The surface that this nanobody covers on its target, a GNAT family acetyltransferase from Bacillota, is built from strands, the loops around them and a stretch of helix. It mixes aromatic and aliphatic side chains with charged groups and exposed backbone.

Target sequence: MIDITRLSSHYITRFLDESDVDKILEVCQQNTLFYEYTEARPTSEQIQDDMKLTPLGIDLSAKHFFGFFADQDLVAVMDLIDGYPKPEIAYIGFFMVNQAYQGKQIGTTIIDEVVAYLRTIGKTVVRLAIDKGNPQSTHFWKKNGFEIISEADVNGWTKLVAERLLASR

Starting nanobody sequence: QVQLVESGGGLVQPGGSLRLSCAASGSLFSDYTVGWYRQAPGEQRESVASMTPAGITKYADSVKGRFTISRDNAKNTVALQMNSLKPEDTAVYYCHAVWWAGLRGYDYWGQGTQVTVSS

Here is the predicted structure of the unmutated complex.
């Protein structure tokens, strides 16, 4: 079971809910480059849906939709699914760093600490999908130890499936 | 792009058995939730059986104990063993797969195979 309070030593983590939708929307809308490479668009309704959506057959209790905070500032948003597609895998469904905090290694610091915690609870793989053609996200995930293992074409878009293997200890 | 092709449908007498098979093309089959839906004329498509990547199954109440879903990830196939068939099971059966790619799922459907249960 993932304890989100253990995911960061630099930021306060808490679950996001409907009261946070405006803050989340602001973070998403400022990241215009991300939305050039995906069919999704950031709306309040989409964000409310994103808080509840899980892979088919995966219980909502496995989903962790939360924020990293510095005081009242939402530094980053993460969707983290425990045990998808398999029990030993953690899936990052969404990760976005507030533009005001980009370029300061904040994203890398967050991912390193998240991965370190996930290893302590027995996860062996972290998996996610990257929108093909987005050079910023592709660079970020490769820099952070993720390797592309496959791709899928969906609705005219190409997604790159990437994984980071966690050392067993 | 994933493509799904069903086979094994046909005409069978009440009480009989059929085994449906679905062959999937494309990568990442082992990551999909796979399943079977059916649609009788004039009715809405309904879920019959599903299986997650971890092997967790779910069945419609009307088929529990009679139908069994299985998958073979090495061969990219999913099957539906249908026993004790009833006239009410008459429908077009569709193979279904869902791939999750960060906050959204992408559905894939076969073209369907007819199952007719009649004396």

Nothing here is measured in an experiment: both the structures and the effects on binding are computed predictions. Residues are numbered sequentially along each chain, without an antibody numbering scheme. Each design makes one or more replacements in the best nanobody so far, called the template, and is compared with it.

The first design changes threonine 52 to asparagine in CDR2, and it ranks worse. The threonine rests against target Gly57, which the asparagine only grazes, and a salt bridge between binder Arg104 and target Glu39 disappears too. The starting nanobody remains the template.

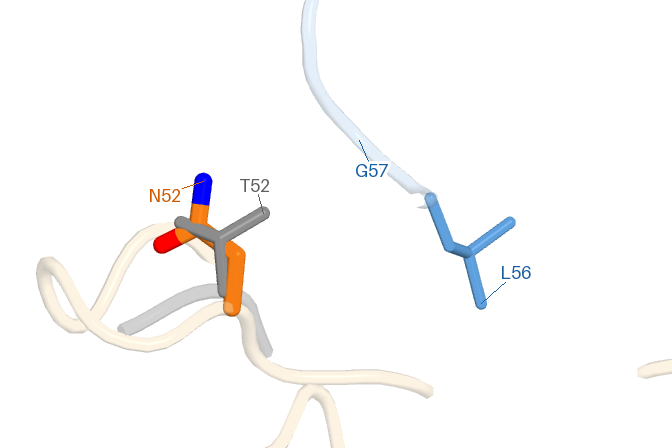
Threonine 52 to asparagine, with the old side chain in gray, the new one in orange and target Leu56 and Gly57 in blue. Only one of the repeated predictions is pictured each time, with dashes for its possible hydrogen bonds; a bond that most other predictions lack is treated as absent in the text.

Changing alanine 54 to glycine, alanine 101 to glycine and aspartate 107 to histidine gives a design that comes out ahead in the prediction. Before and after, position 54 in CDR2 only brushes the target's Pro85 loop, position 101 in CDR3 lies lightly against target Tyr91 and Ala129, and position 107 has no lasting contact. Elsewhere, binder Thr52 gains contacts with target Tyr84 and Pro85, and binder Asp31 a hydrogen bond to target Ser150, while binder Ser27 and Leu28 lose contacts. Glycine may let the loops settle differently, but no single replacement can be credited. All three enter the template.

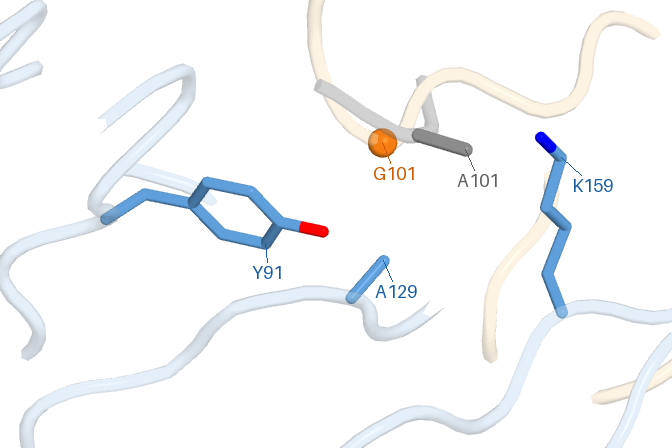
Alanine 101 to glycine, beside target Tyr91, Ala129 and Lys159.

With tryptophan 99 to leucine in CDR3, computed binding goes down sharply. The tryptophan covers a largely nonpolar patch formed by target Ala129, Ala152, Val154 and Lys159. The leucine design cannot be placed reliably on the target, which suggests that a smaller, branched side chain is a poor substitute for a flat ring. The template is unchanged.

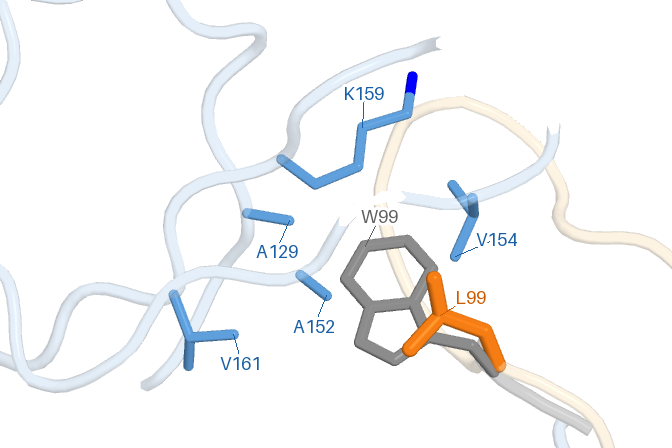
Tryptophan 99 to leucine, laid onto the earlier design's pose, with target Ala129, Ala152, Val154, Lys159 and Val161.

At the same position, tryptophan 99 to phenylalanine is predicted to be advantageous. The new ring keeps target Ala152, Val154 and Lys159 and trades Ala129 for Val161. Binder Trp100 gains contact with target Thr54 and a backbone hydrogen bond to target Tyr91, and binder Lys58 bonds to the backbone of target Gly57. Taken with the leucine result, this implies that an aromatic face matters more than the full bulk of tryptophan. Phe99 joins the template.

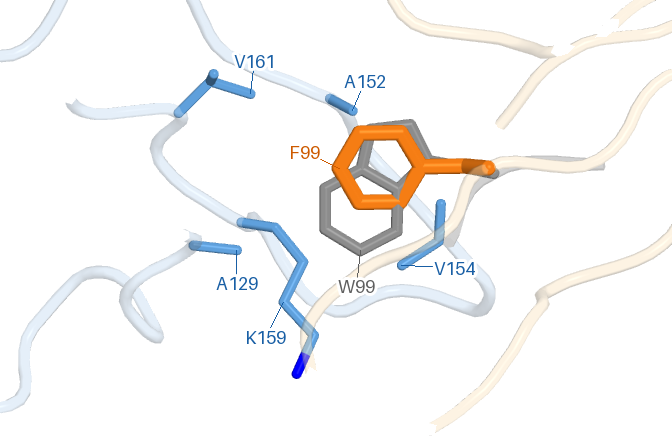
Tryptophan 99 to phenylalanine, among target Ala129, Ala152, Val154, Lys159 and Val161.

A design pairing tryptophan 100 to leucine with leucine 103 to arginine ranks far worse and has no dependable modelled complex. In the template, Trp100 nestles among target Leu53, Thr54, Pro55, Tyr84 and Tyr91, while Leu103 lies against target Asp50, Asp79, Gly93 and Phe94. Losing the broad ring, crowding in a long charged side chain, or both could be responsible. Neither replacement is kept.

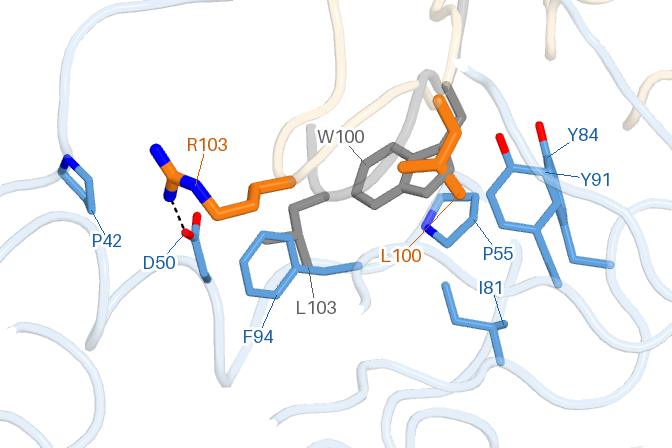
Leucine 103 to arginine and tryptophan 100 to leucine, with target Asp50, Pro55, Tyr84, Tyr91 and Phe94.

Leucine 103 to serine is predicted to be tolerated, ranking about level with the template. Serine gives up the leucine's packing but forms a hydrogen bond to target Asp50, and its backbone bonds to that of target Gly93. Polar contacts appear to make up for lost bulk in this partly acidic site. The template keeps leucine.

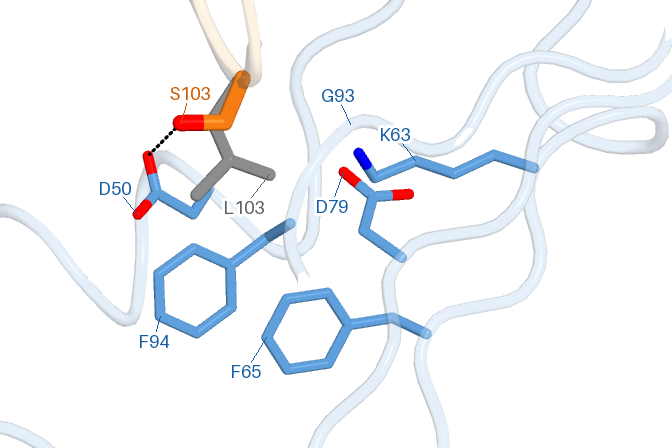
Leucine 103 to serine, near target Asp50, Asp79, Gly93 and Phe94.

Combining threonine 52 to asparagine, glycine 102 to threonine and arginine 104 to glycine gives what is expected to be a much weaker binder. Asn52 keeps the hydrogen bond to the backbone of target Pro85 but leaves target Tyr84. Thr102 reaches target Phe34, Phe94 and Ala129 at the cost of the glycine's backbone bond to target Tyr91, and Gly104 cannot replace the arginine's salt bridge to target Asp50. Binder Val98 and Leu103 also lose contacts, so CDR3 may have shifted. The design is set aside.

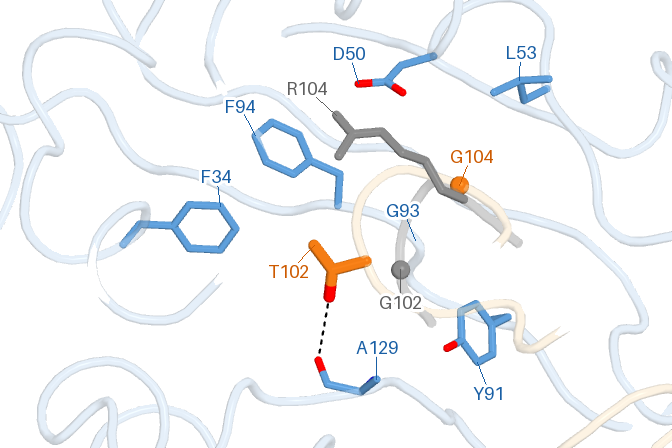
Glycine 102 to threonine and arginine 104 to glycine, with target Phe34, Asp50, Tyr91, Phe94 and Ala129.

Proline 53 to alanine together with arginine 104 to phenylalanine comes out far behind in the prediction. The proline sits against target Tyr84 and Pro85, whereas alanine scarcely reaches the latter. Phe104 lies on target Glu39 and Ala40 instead of Gln46 and Asp50, and it has no charge to pair with an acid. Binder Asp31 also loses its salt bridge to target Arg127. New packing elsewhere apparently fails to compensate, and the template stands.

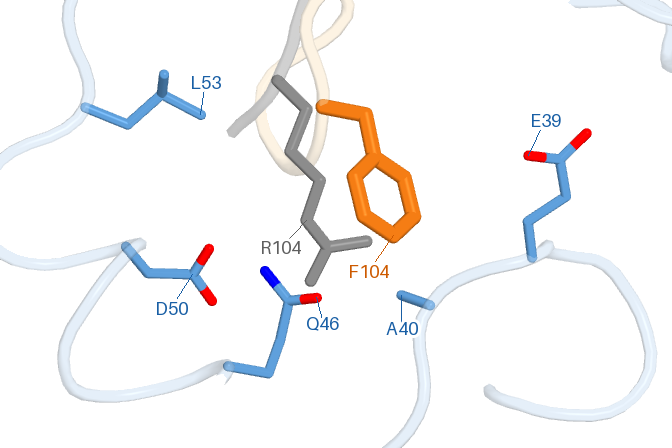
Arginine 104 to phenylalanine, with target Glu39, Ala40, Gln46, Asp50 and Leu53.

When threonine 52 to asparagine is paired with leucine 103 to threonine, computed binding goes up. Asn52 keeps the bond to the backbone of target Pro85 and leans on that proline in place of target Tyr84. Thr103 hydrogen-bonds to target Asp50, as serine does, while still fitting against target Asp50 and Gly93. Having both a hydroxyl and a methyl group plausibly suits this site. Asn52 alone ranks worse in the starting nanobody, but the template has since changed, so the credit cannot be divided. Both replacements are carried forward.

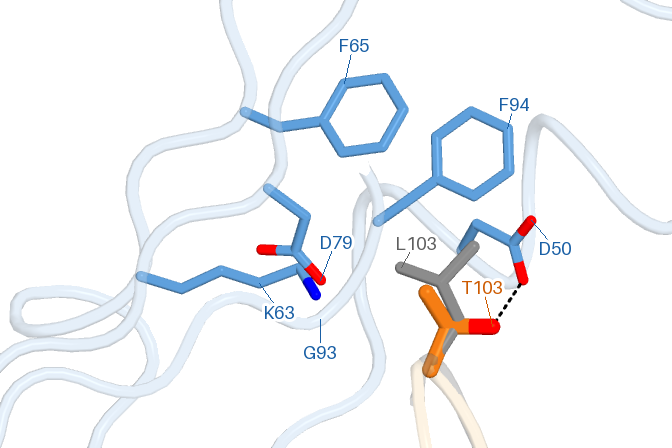
Leucine 103 to threonine, near target Asp50, Asp79, Gly93 and Phe94.

A design with aspartate 31 to glutamate, arginine 104 to asparagine and tyrosine 106 to aspartate ranks worse. In CDR1, Glu31 preserves the aspartate's links to target Arg127, Ser150 and Val161. In CDR3, Asn104 touches target Leu53 but loses the salt bridge to target Asp50, and Asp106 exchanges the tyrosine's contacts with target Glu39, Val154 and Lys159 for target Asn155. The CDR3 losses seem the likelier cause, although this design does not isolate them. None of the three is kept.

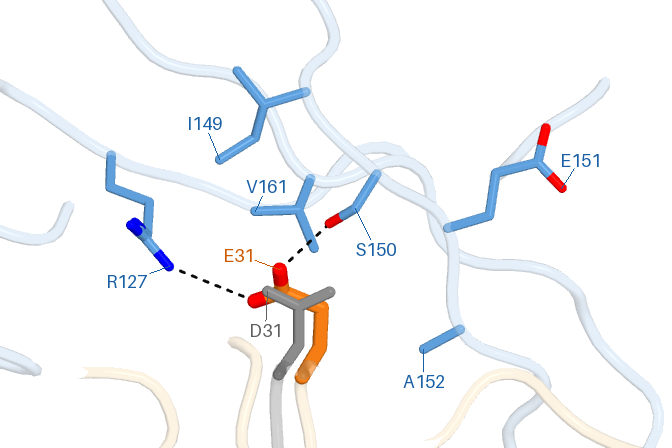
Aspartate 31 to glutamate, beside target Arg127, Ser150 and Val161.

Glycine 54 to serine leaves computed binding about where it is. Serine sits more closely on target Pro85 and Lys86, and binder Ile56 also reaches that lysine, but binder Pro53 slips off target Tyr84. The gains and the loss may cancel, and Gly54 stays.

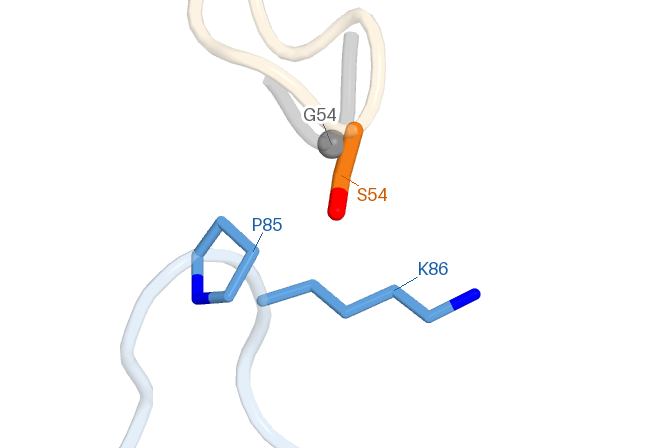
Glycine 54 to serine, next to target Pro85 and Lys86.

Asparagine 52 to leucine, proline 53 to glutamate and tryptophan 100 to aspartate are together predicted to be severely damaging. No trustworthy arrangement of the complex emerges, so the new contacts are unknown. The replacements remove the CDR2 side chains that meet target Tyr84 and Pro85, and they put a small acid where a large ring spans target Leu53, Pro55 and Tyr91. Burying a charge there would probably be costly, but any of the three could contribute. The template is retained.

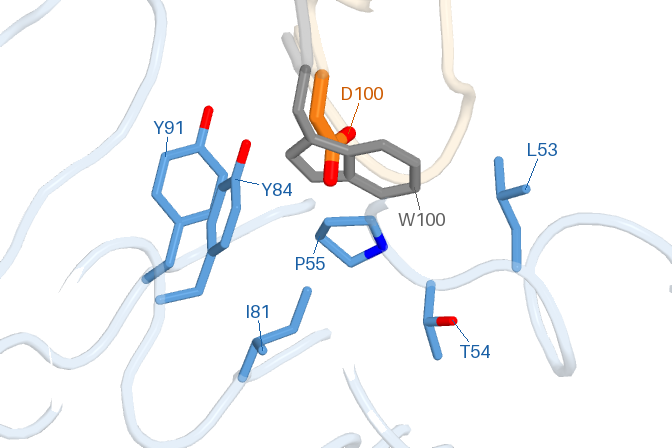
Tryptophan 100 to aspartate, among target Leu53, Thr54, Pro55, Ile81, Tyr84 and Tyr91.

The design carrying aspartate 31 to leucine, glycine 54 to glutamine and glycine 102 to tryptophan ranks far worse, and its position on the target is uncertain. Leucine cannot reproduce the aspartate's polar bonds to target Arg127 and Ser150. Glutamine adds bulk beside the target's Pro85 loop, and tryptophan may not fit where the glycine backbone bonds to target Tyr91. These possible causes cannot be separated, and the design is dropped.

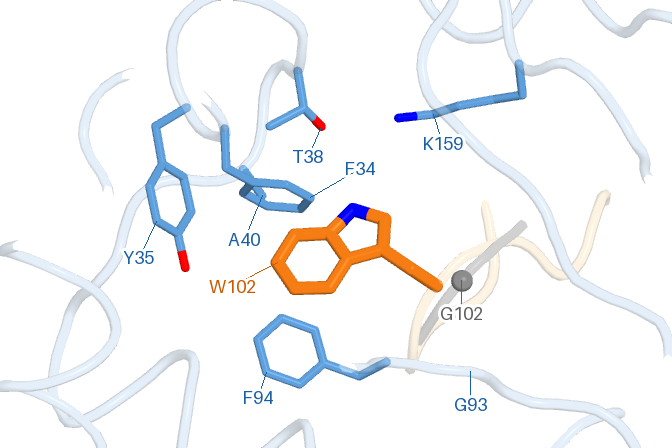
Glycine 102 to tryptophan, with target Phe34, Tyr35, Thr38, Gly93 and Phe94.

Lysine 58 to asparagine in CDR2 is roughly neutral in the prediction. The lysine touches target Gly57 and bonds to its backbone, while the asparagine makes no persistent contact. Binder Tyr108 gains a bond to the backbone of target Asn155. The lysine's contact seems dispensable, though it remains in the template.

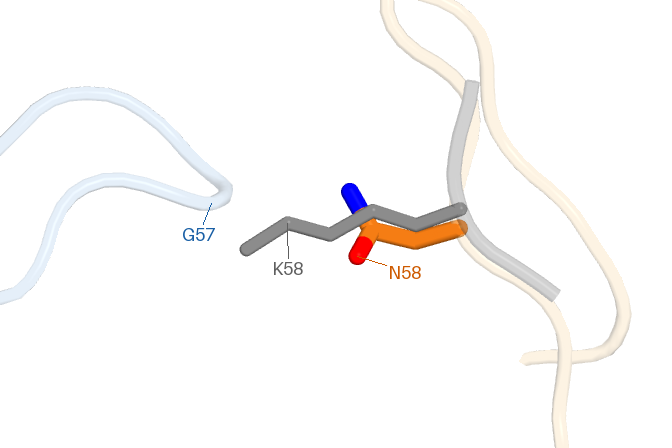
Lysine 58 to asparagine, near target Gly57.

Aspartate 31 to asparagine ranks about the same as the template. The neutral amide loses the salt bridge to target Arg127 but still bonds to target Ser150 and rests on target Val161, and binder Tyr108 again picks up the backbone of target Asn155. A negative charge therefore appears optional here. Asp31 stays.

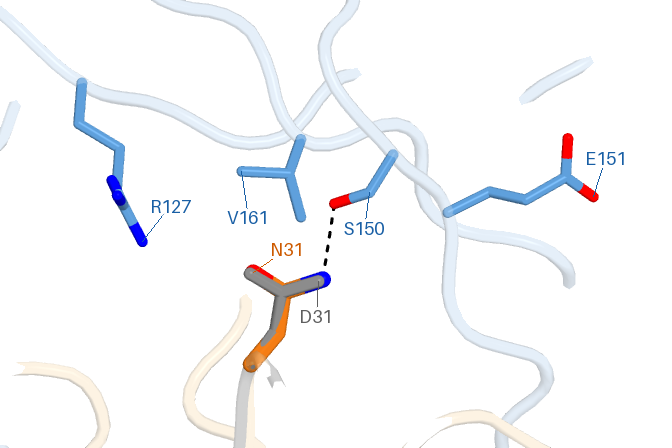
Aspartate 31 to asparagine, with target Arg127, Ser150, Glu151 and Val161.

Changing tyrosine 106 to glutamate is expected to give a weaker binder. The tyrosine hydrogen-bonds to target Glu39 and lies across that residue and target Val154 and Lys159, whereas glutamate merely skims target Asn155. Binder Asp31, Val98 and Trp100 lose contacts too. As with the earlier aspartate, an acid probably suffers from lacking the ring and may be repelled by target Glu39. The replacement is not adopted.

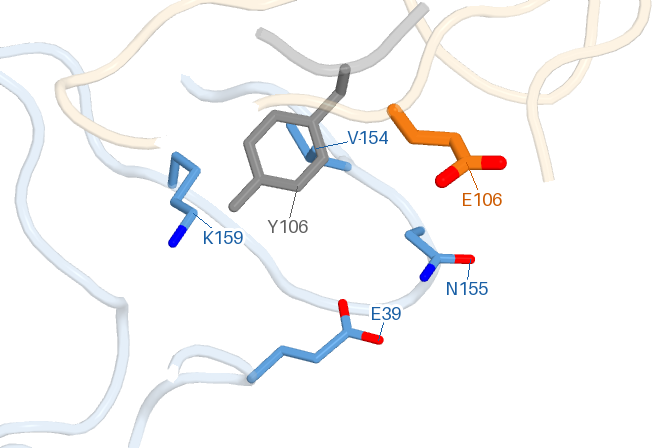
Tyrosine 106 to glutamate, beside target Glu39, Val154, Asn155 and Lys159.

With glycine 102 to glutamate and threonine 103 to aspartate, computed binding falls steeply. Glu102 meets target Phe34 and Gly93, but it loses the backbone bond to target Tyr91 and brings its negative charge close to target Asp131. Asp103 gives up the hydrogen bond to target Asp50 and makes only glancing contacts. Repulsion in an already acidic region is a reasonable inference, though neither replacement is tested alone. The template holds.

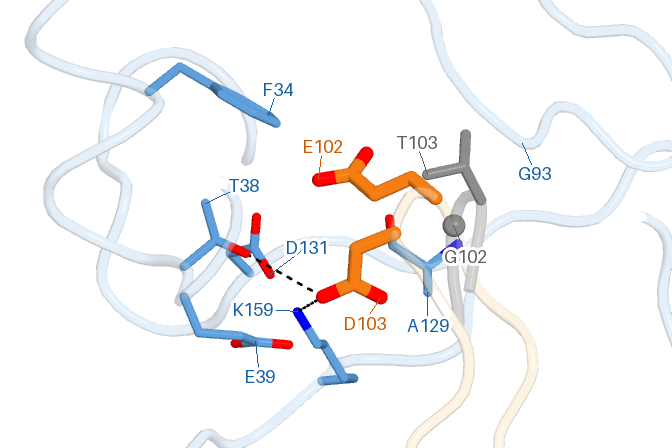
Threonine 103 to aspartate and glycine 102 to glutamate, with target Phe34, Thr38, Gly93 and Asp131.

The best design overall carries threonine 52 to asparagine, alanine 54 to glycine, tryptophan 99 to phenylalanine, alanine 101 to glycine, leucine 103 to threonine and aspartate 107 to histidine. It ranks far better than the starting nanobody, and its interface is predicted with confidence.

Final nanobody sequence: QVQLVESGGGLVQPGGSLRLSCAASGSLFSDYTVGWYRQAPGEQRESVASMNPGGITKYADSVKGRFTISRDNAKNTVALQMNSLKPEDTAVYYCHAVFWGGTRGYHYWGQGTQVTVSS

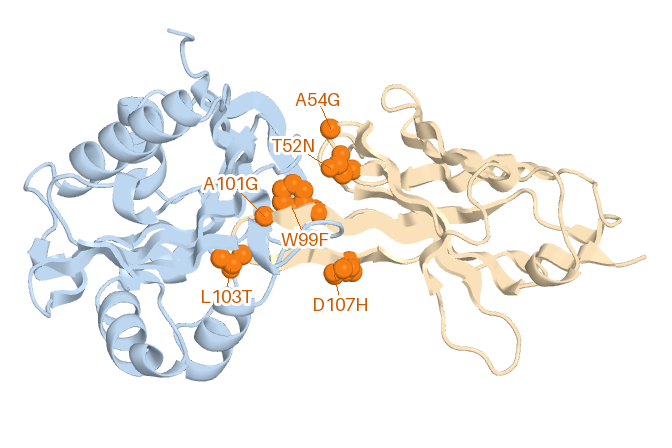
The whole final complex, with the target in pale blue, the binder in pale orange and the side chains that differ from the start as orange spheres.

Against this target, the predictions favor an interface carried mainly by the aromatic residues of CDR3. Binder position 99 wants a ring on the patch around target Ala152 and Val154, with phenylalanine ahead of tryptophan and leucine far behind. Binder Tyr106 supplies both a ring and a hydrogen bond to target Glu39. Binder Trp100 spans the target's Pro55 loop, Tyr84 and Tyr91, and both designs that lack it fare very poorly, although each has other replacements.

Between these rings, the favored designs have glycines at 101 and 102, followed by a small hydroxyl-bearing side chain at 103 and an arginine at 104 that both engage target Asp50. Much of this evidence comes from combined replacements, as does the support for binder Asn52 and Pro53 against target Pro85. Binder positions 31, 54 and 58 are more forgiving, each accepting a modest polar replacement. The predictions argue against removing the aromatic rings, enlarging position 102, giving up Arg104, or placing acids at binder positions 102, 103 or 106, where the target already presents negative charge.